# Fitting a nanobody to the amidase AmpD

AmpD is a 1,6-anhydro-N-acetylmuramyl-L-alanine amidase from Gammaproteobacteria, an enzyme that helps recycle cell wall fragments.

Target sequence: MHTDQHWLSEASQVPSPNFDDRPDPDDISLLVIHCISLPPGEFGNACIDQLFCNRLNPDEHPYFKEIHQLTVSSHLVIKRSGEIVQYVPFDKRAWHAGQSNYEGRERCNDFSIGIELEGTEAVPYTEAQYLELAAVVKTLLATYPGLSGQRITGHSDIAPGRKTDPGESFDWQKFYCLLGK

Starting nanobody: QVQLVESGGGLVQAGGSLRLSCAASGRPISIYAVGWFRQAPGKEREFVAAIGPGGGSTYYADSVKGRFTISRDNAKNTVYLQMNSLKPEDTAVYYCAATASLRLSLGAEDYTYWGQGTQVTVSS

The predicted pose of the binder on its target:
């Protein structure tokens, strides 16, 4: 696994229009872990691709009527199977963090990579997801010198008191063990 | 649009219990993150409890952990807040709120739909 012009070699590419320029394209210095499922608690469909590409059909589910107009994205989704999808090249700003702060610095989208785990805050993530997440993060740490193992957070950490993902179902100890020393 | 109506507030003695209900109409409550917030006179509105869409994850403010339980009954299109071991400092107007955010939220600013509120008064 390697990067080619800011795209992962092992990822399916589904380019999202929901990105812009980072204020400093050399400042890629935070990893943010999220979770996502569409509809809530449902996995293994194309709905996340559709949302991030502004193609979510509001008539297919009552939840979609509420969210189909959101203009949001993350760099990667790791599905339950471990399949990796990339929507935004890593040197571009994806729109995943919202109002956020990391170590006193606001607007975490500006300097972060957003990684979604298909899942919920309550359901355990799969072994395949942990293995692929660790492999992806190793690759990103080797590629972007601003990243480090000490600069990996949950959305909950950069939006404290506001956001909860990836939730208690994400085993940080297991993840760091797999990341290796 | 979803409409939310709270009920179950009232006067109760310290140590007592109340169950608040948040009845939804117009759309299924199951698609929303639902939160309870409260506002005492002269104070800012504060987070109490939240439950994720689909009824998975629950979260509580530290001041109510172990005493309050949030739950949902999607068949009745209703979210509940069971409040046990009530204290005078729990006195407030309690608001039910809902949002269809991609993730569970604990911040009031992330909630789109709000009920009218129900008064809870805990006498010492």
């Amino acid at each position: 696994m390697h990067t080619d012009q800011h795209w992962l070699s092992e990822a399916s590419q589904v380019p999202s229009p929901n990105f812009d320029d980072r204020p400093d394209p050399d400042d890629i210095s935070l990893l943010v872990i999220h979770c996502i499922s569409l509809p809530p608690g449902e996995f293994g469909n194309a709905c996340i691709d559709q949302l991030f590409c502004n193609r979510l059909n509001p008539d297919e589910h009552p939840y979609f009527k509420e969210i189909h107009q959101l203009t949001v994205s993350s760099h990667l989704v790791i599905k339950r199977s471990g399949e990796i999808v990339q929507y935004v090249p890593f040197d571009k700003r994806a729109w995943h963090a919202g109002q956020s702060n990391y170590e006193g610095r606001e607007r975490c989208n500006d300097f972060s990579i957003g990684i979604e785990l298909e899942g919920t805050e309550a359901v355990p993530y799969t072994e395949a997801q942990y293995l692929e997440l660790a492999a992806v993060v190793k690759t990103l740490l080797a590629t972007y010198p601003g990243l480090s193992g000490q600069r990996i957070t949950g959305h909950s950490d950069i939006a404290p008191g506001r956001k909860t993902d990836p939730g208690e179902s994400f085993d940080w100890q297991k993840f760091y063990c797999l990341l290796g020393k | 649009q979803v409409q939310l109506v709270e009920s179950g507030g009232g006067l109760v003695q310290a140590g007592g219990s109340l169950r608040l209900s948040c009845a939804a109409s117009g759309r299924p409550i199951s698609i929303y993150a639902v939160g309870w917030f409260r506002q005492a006179p002269g104070k800012e509105r504060e987070f109490v409890a939240a439950i994720g869409p689909g009824g998975g994850s629950t979260y509580y403010a530290d001041s109510v952990k172990g005493r309050f339980t949030i739950s949902r009954d999607n068949a009745k299109n209703t979210v509940y807040l069971q409040m046990n071991s009530l204290k005078p400092e729990d006195t407030a107007v309690y608001y039910c709120a809902a949002t269809a955010s991609l993730r569970l939220s604990l911040g009031a600013e992330d909630y789109t739909y709000w009920g009218q509120g129900t008064q809870v008064t805990v006498s010492s």

The site includes a pocket lined by the target's H34, E116 and D165, a helical stretch carrying Y63 and E66, and loops around P40, E121 and R162. Numbering runs sequentially along each chain, with no antibody scheme. All structures and binding outcomes here are predictions, with no laboratory measurement behind them.

Each candidate makes several changes to the nanobody and is compared with the running best, initially the starting design.

## CDR3 and its neighbours

Q: True or false: P to R at position 28, G to R at 56 and L to Y at 106 would outperform the running best.

A: False; predicted binding is far worse, with no reliable placement on the target. The binder's L106 rests against the target's G161, R162 and T164, while P28 and G56 touch little. Tyrosine may be too bulky there, though the arginines could also contribute.

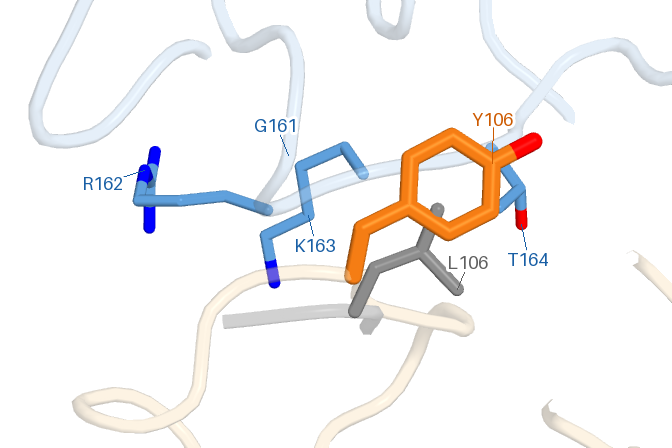
L to Y at 106 beside the target's G161 to T164, with the old side chain gray, the new one orange and target residues blue. Only one of the repeated predictions is pictured each time, with dashes for its possible hydrogen bonds; the discussion ignores those that don't recur across predictions.

Q: Will I to L at position 31, A to L at 100 and R to Y at 103 bind worse?

A: Yes, far worse in the prediction, and the docking becomes uncertain. The binder's R103 forms salt bridges with the target's E116 and D165, which neutral tyrosine cannot do. Both leucines also alter side chains lying against the target's Y63, so the blame is unresolved.

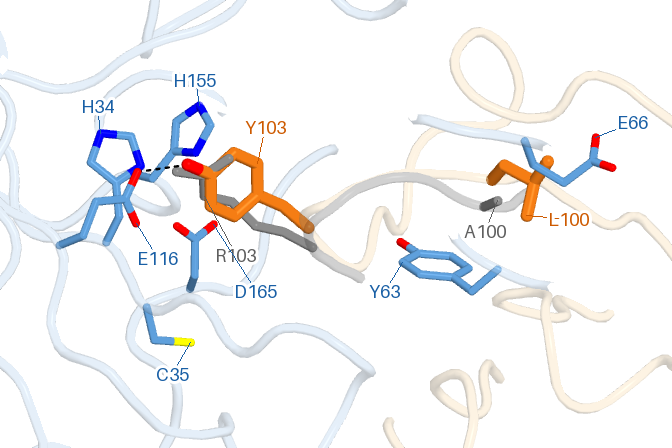
R to Y at 103 and A to L at 100, with the target's H34, Y63, E66, E116 and D165.

Q: Are P to M at position 53, L to R at 102 and L to W at 106 expected to increase affinity?

A: No; a large decrease is expected, and no convincing complex forms. The binder's P53 touches the target's P40, and its L102 meets the target's L51. Charge in that greasy spot could be costly, as could tryptophan's bulk at 106.

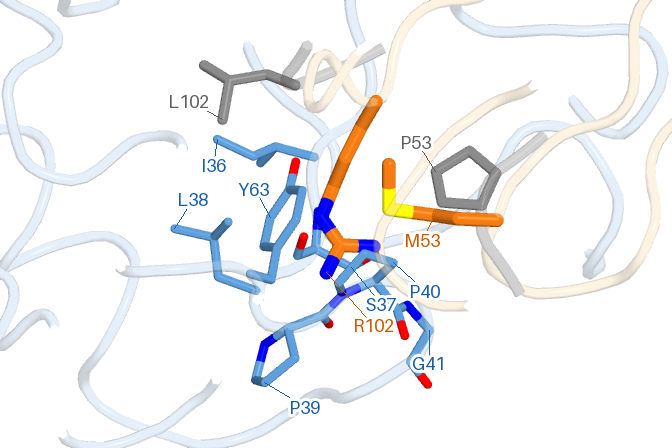
L to R at 102 and P to M at 53, overlaid on the earlier pose near the target's I36, L38 and P40.

## The target's E121 and R162 loops

Q: Is binding worse or better with P to A at position 28, L to F at 104 and S to T at 105?

A: Better, as modelled, and this becomes the running best. The binder's F104 lies against the target's E121, where leucine made a backbone hydrogen bond. T105 keeps serine's bond to the target's R162 backbone and adds contact with K163, while A28 stays clear. The added packing plausibly outweighs losses elsewhere, including the salt bridge from the binder's D110 to the target's K163.

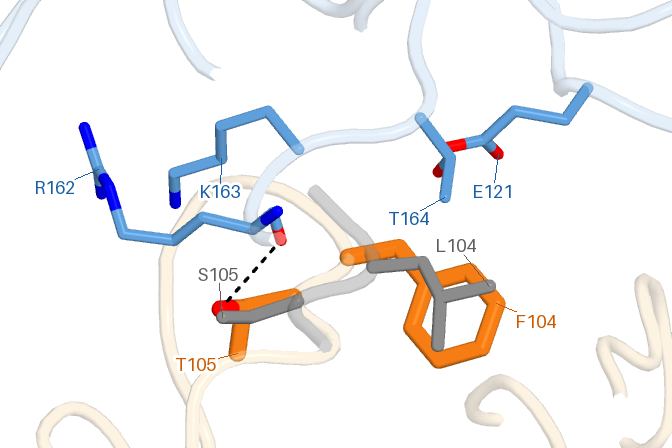
L to F at 104 and S to T at 105, with the target's E121, R162 and K163.

Q: Rate Y to F at position 32, T to S at 105 and L to A at 106: helps, hurts or neutral?

A: Hurts, badly, with no settled binding mode predicted. The binder's Y32 hydrogen bonds to the target's E66, and phenylalanine lacks its hydroxyl. Alanine at 106 offers little to the target's R162 and T164. Serine at 105 was tolerated at the start, making it the less likely culprit.

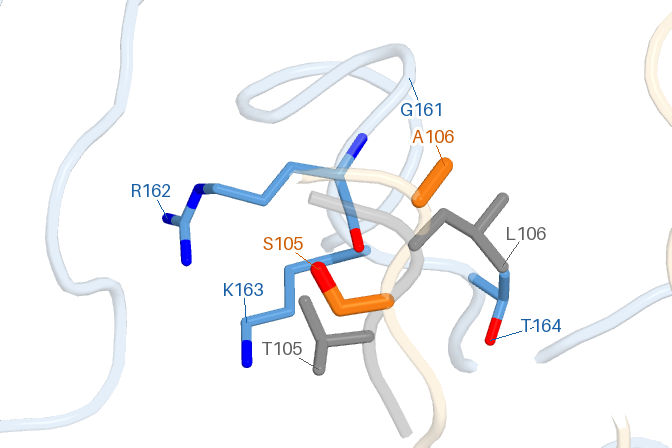
L to A at 106 and T to S at 105, overlaid on the earlier pose beside the target's G161 to T164.

Q: I to P at position 31, R to M at 103 and T to D at 105: good idea or bad idea?

A: Bad idea; computed binding drops sharply and the pose is doubtful. Methionine has much of arginine's length but no charge for the target's E116 and D165. Proline may also distort CDR1 beside the target's P62 and Y63, and aspartate brings charge close to the R162 backbone.

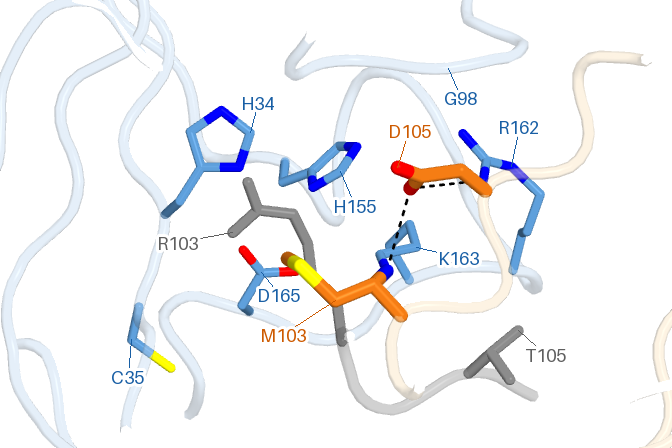
R to M at 103 and T to D at 105, with the target's H34, R162, K163 and D165.

Q: True or false: A to V at position 100, L to I at 106 and D to E at 110 would outperform the running best.

A: True, it is predicted to, and all three carry forward. The binder's V100 still meets the target's Y63 and E66. I106 keeps the backbone bond to the target's R162 and adds G161 to its packing. E110, longer than aspartate, pairs with the target's K163 as well as R162. The binder's S57 gains a hydrogen bond to the target's E121, though Y32 and Y113 lose theirs to E66. No single change can claim the gain.

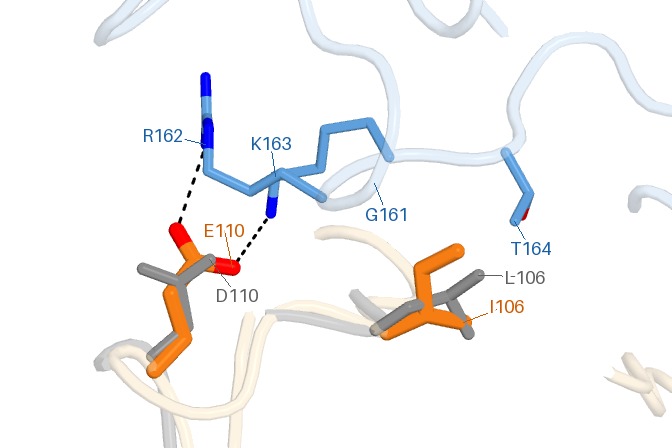
L to I at 106 and D to E at 110, beside the target's G161 to T164.

## CDR1 and the Y63 side

Q: Will I to M at position 31, L to A at 102 and I to V at 106 bind worse?

A: Yes, predicted binding is much worse, and the placement is unreliable. The binder's L102 nestles against the target's I36 and L51, so alanine probably leaves a hollow. Valine trims the side chain facing the target's R162 loop, and methionine replaces a branched contact with P62 and Y63.

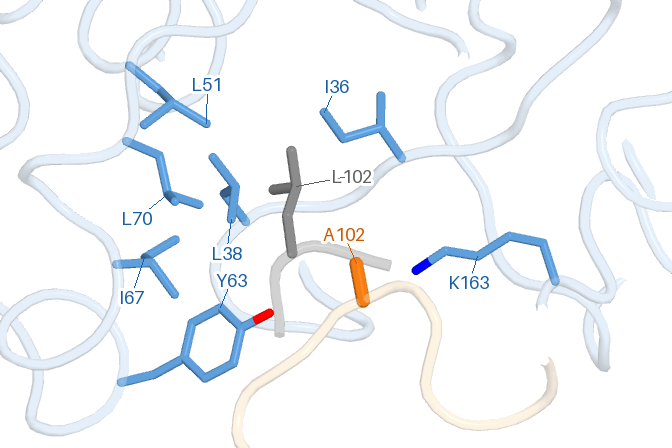
L to A at 102, overlaid on the earlier pose among the target's I36, L38, L51 and Y63.

Q: Are I to V at position 31, R to L at 103 and T to Q at 105 expected to increase affinity?

A: No; a steep decrease is expected, without a credible complex. Leucine cannot reproduce arginine's salt bridges or its hydrogen bonds to the target's H34 and C35 backbone. Valine shortens the contact with the target's Y63, and glutamine may be too long to keep threonine's bond to R162.

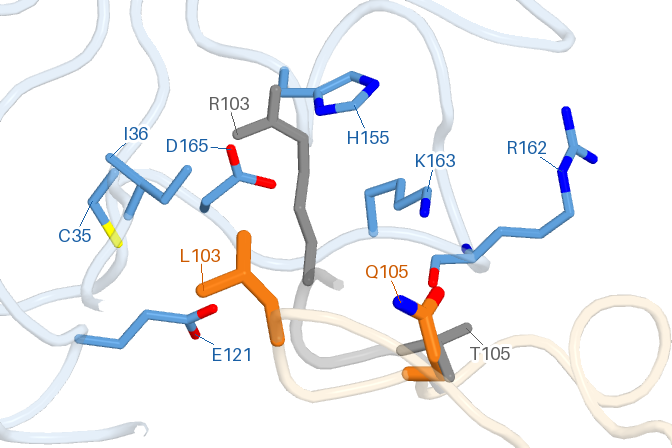
R to L at 103 and T to Q at 105, with the target's C35, R162, K163 and D165.

## CDR2 and the rim of the site

Q: Is binding worse or better with I to M at position 31, S to N at 57 and I to T at 106?

A: Far worse, by prediction, with the orientation left unresolved. The binder's S57 hydrogen bonds to the target's E121, a fit asparagine may not match. Threonine makes 106 smaller and more polar, and methionine again alters the contact with the target's Y63.

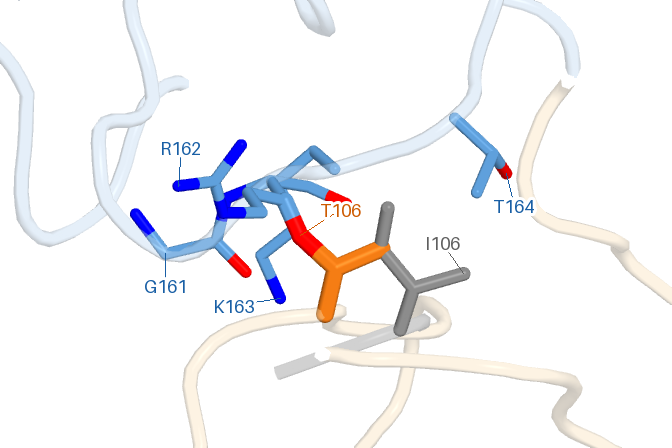
I to T at 106, beside the target's G161 to T164.

Q: Rate P to A at position 53, G to S at 56 and S to V at 101: helps, hurts or neutral?

A: Helps, as computed, making this the running best. The binder's G56 only grazed the target's A122, whereas S56 sits against P40 and T120 and makes a backbone hydrogen bond to T120. A53 keeps its contact with the target's P40, and V101 keeps its backbone bond to Y63, though L102 loses one. The new foothold at 56 is the likeliest explanation.

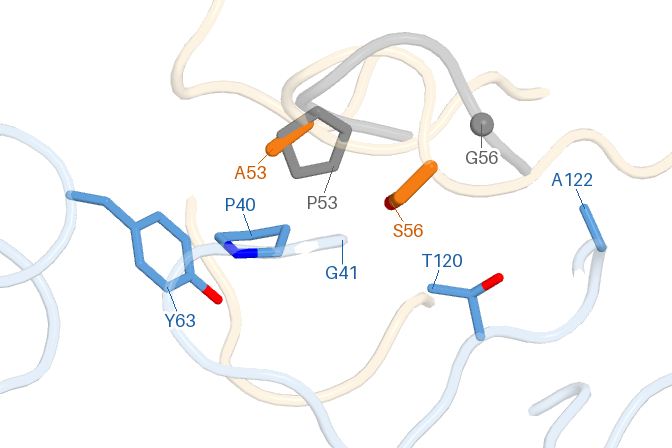
G to S at 56 and P to A at 53, with the target's P40, T120 and A122.

Q: Y to F at position 59, R to S at 103 and I to L at 106: good idea or bad idea?

A: Bad idea; modelled binding falls a long way and no dependable pose remains. Phenylalanine keeps the ring that meets the target's T164, and leucine served at 106 earlier. Suspicion falls on serine, too short to reach the target's E116 and D165.

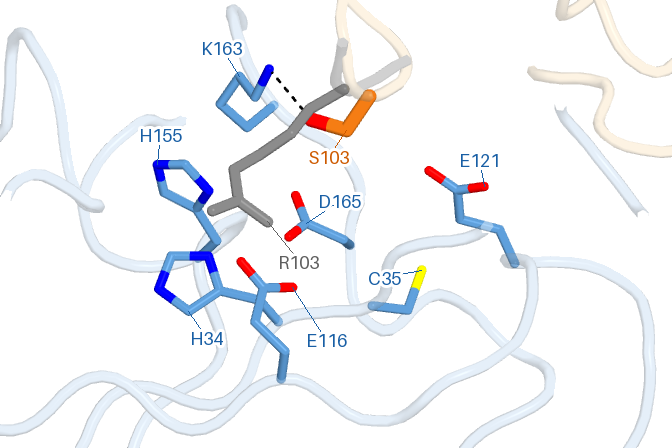
R to S at 103, with the target's H34, E116, K163 and D165.

Q: True or false: S to G at position 56, Y to H at 59 and R to Y at 103 would outperform the running best.

A: False, it is predicted to underperform, though it still docks. The binder's Y103 fills the pocket against the target's H34, H155 and D165 and hydrogen bonds to E116, but the salt bridges are gone. H59 still touches the target's T164, while G56 gives up P40 and T120. Tyrosine can therefore fit at 103, and may not alone explain its earlier candidate's collapse.

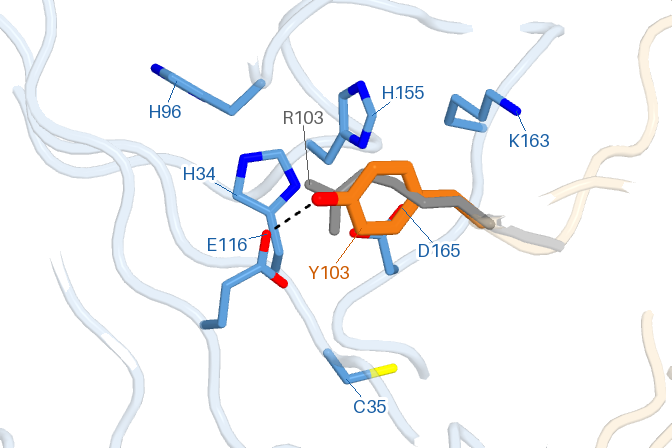
R to Y at 103, with the target's H34, E116, H155 and D165.

## Where CDR2 and CDR3 meet the target's loops

Q: Will S to H at position 57, T to Y at 105 and I to E at 106 bind worse?

A: Yes, far worse as predicted, with no clear docking. Rings replace small hydroxyl side chains bonded to the target's E121 and R162 backbone, and may crowd them. Glutamate at 106 might seem to suit the target's R162, but isoleucine's role there is nonpolar packing.

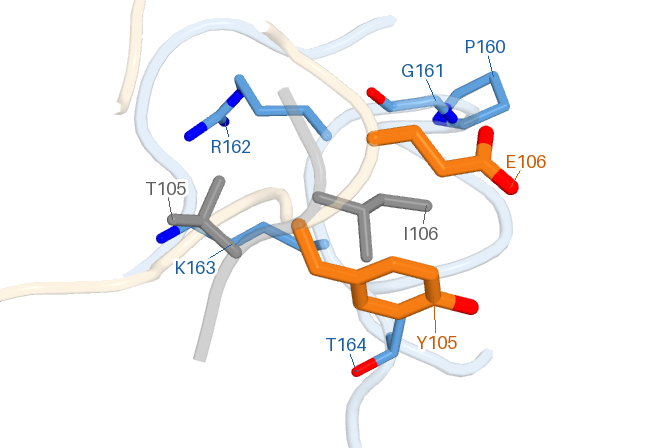
I to E at 106 and T to Y at 105, overlaid on the earlier pose beside the target's P160 to T164.

Q: Are Y to G at position 59, F to Y at 104 and G to V at 107 expected to increase affinity?

A: No; a large decrease is expected, and the complex is ill defined. Glycine removes the ring lying on the target's T164, and tyrosine adds a hydroxyl near E121. The binder's G107 only brushes the target's G161 and R162, but may allow a turn that valine resists.

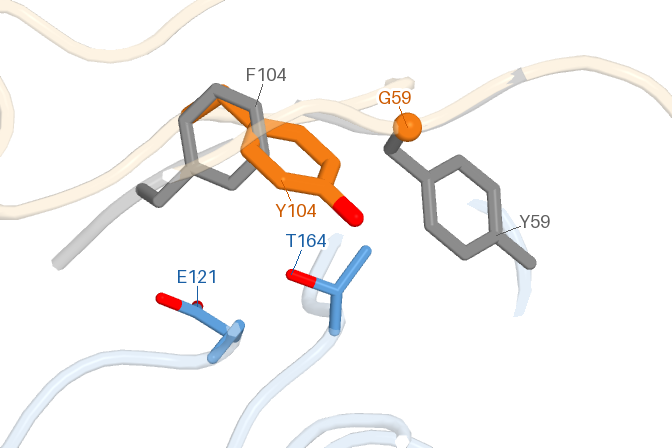
F to Y at 104 and Y to G at 59, overlaid on the earlier pose with the target's E121 and T164.

Q: Is binding worse or better with A to P at position 53, S to G at 56 and V to P at 101?

A: Worse, in the prediction. The binder's P53 still meets the target's P40, and P101 retains the backbone bond to Y63. G56 again loses P40 and T120, and packing thins at the binder's 57, 102 and 103. This supports a role for S56 without isolating it.

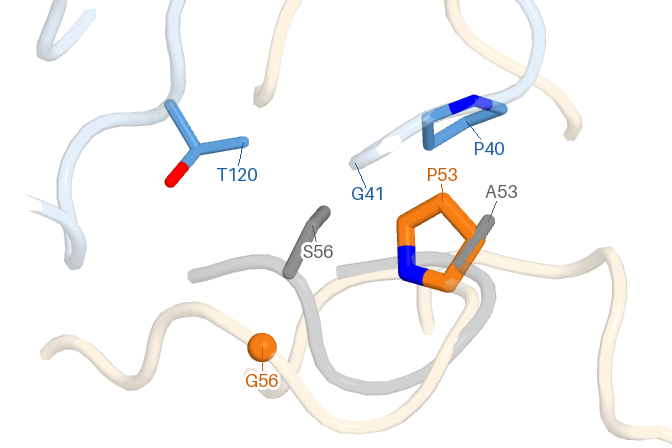
S to G at 56 and A to P at 53, with the target's P40, G41 and T120.

Q: Rate V to I at position 101, G to Y at 107 and E to V at 110: helps, hurts or neutral?

A: Hurts, heavily, with no trustworthy arrangement computed. Valine cannot form the salt bridges that the binder's E110 makes to the target's R162 and K163, and tyrosine may strain the loop at 107. Position 101 binds through its backbone, so contacts say little about isoleucine.

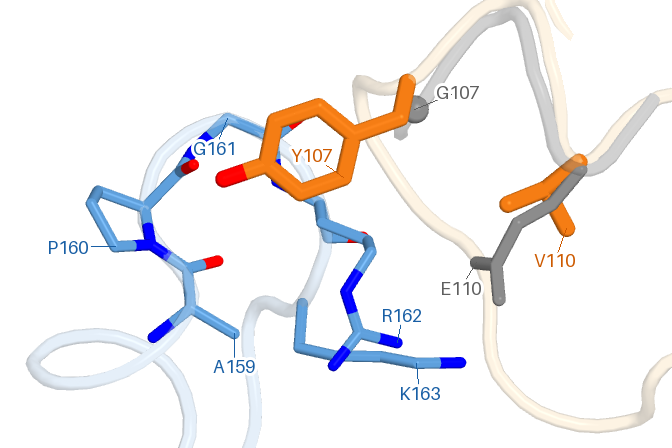
E to V at 110 and G to Y at 107, overlaid on the earlier pose beside the target's A159 to K163.

Q: T to D at position 105, I to L at 106 and E to D at 110: good idea or bad idea?

A: Bad idea; predicted binding plunges and the pose is uncertain. L106 and D110 both appeared in designs that docked, which points toward D105. Threonine's hydroxyl bonds to the target's R162 backbone, and aspartate would be a poor substitute if that bond needs a donor.

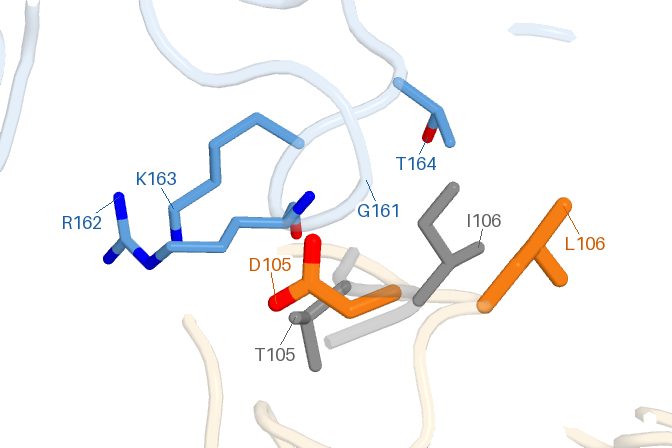
I to L at 106 and T to D at 105, beside the target's G161 to T164.

## The whole interface

The overall best is the candidate that introduced A53, S56 and V101, and it also carries A28, V100, F104, T105, I106 and E110. It is predicted to bind far better than the start, with a confidently modelled interface.

Final nanobody: QVQLVESGGGLVQAGGSLRLSCAASGRAISIYAVGWFRQAPGKEREFVAAIGAGGSSTYYADSVKGRFTISRDNAKNTVYLQMNSLKPEDTAVYYCAATVVLRFTIGAEEYTYWGQGTQVTVSS

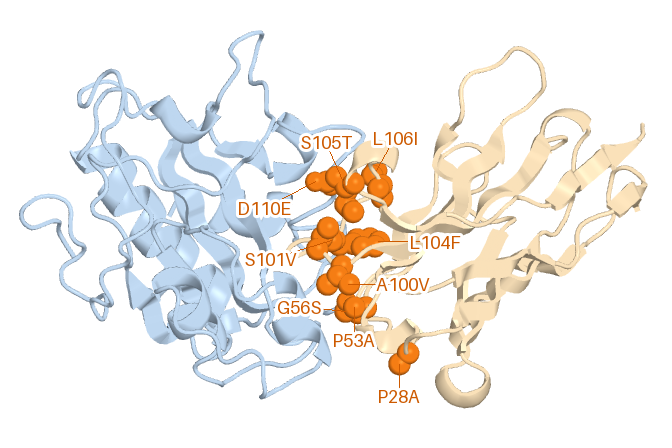
The final complex, with the target pale blue, the binder pale orange and side chains that differ from the start as orange spheres.

The predictions favor a CDR3 that matches each patch of AmpD, although grouped changes leave individual contributions uncertain. Arginine at 103 suits the target's acidic E116 and D165, and glutamate at 110 suits its basic R162 and K163. Leucine at 102 covers the target's I36, L38 and L51. A small hydroxyl side chain at 105 and isoleucine at 106 hold the R162 loop, with phenylalanine at 104 against E121.

Around that core, the favored design sets I31 and V100 against the target's Y63, serines at 56 and 57 against T120 and E121, and a ring at 59 against T164. The binder's R27 and K65 pair with the target's E66 and E168.

The predictions argue against removing the charge at 103 or 110, shrinking or charging 102, putting bulk or charge at 105 or 106, and replacing the glycine at 107.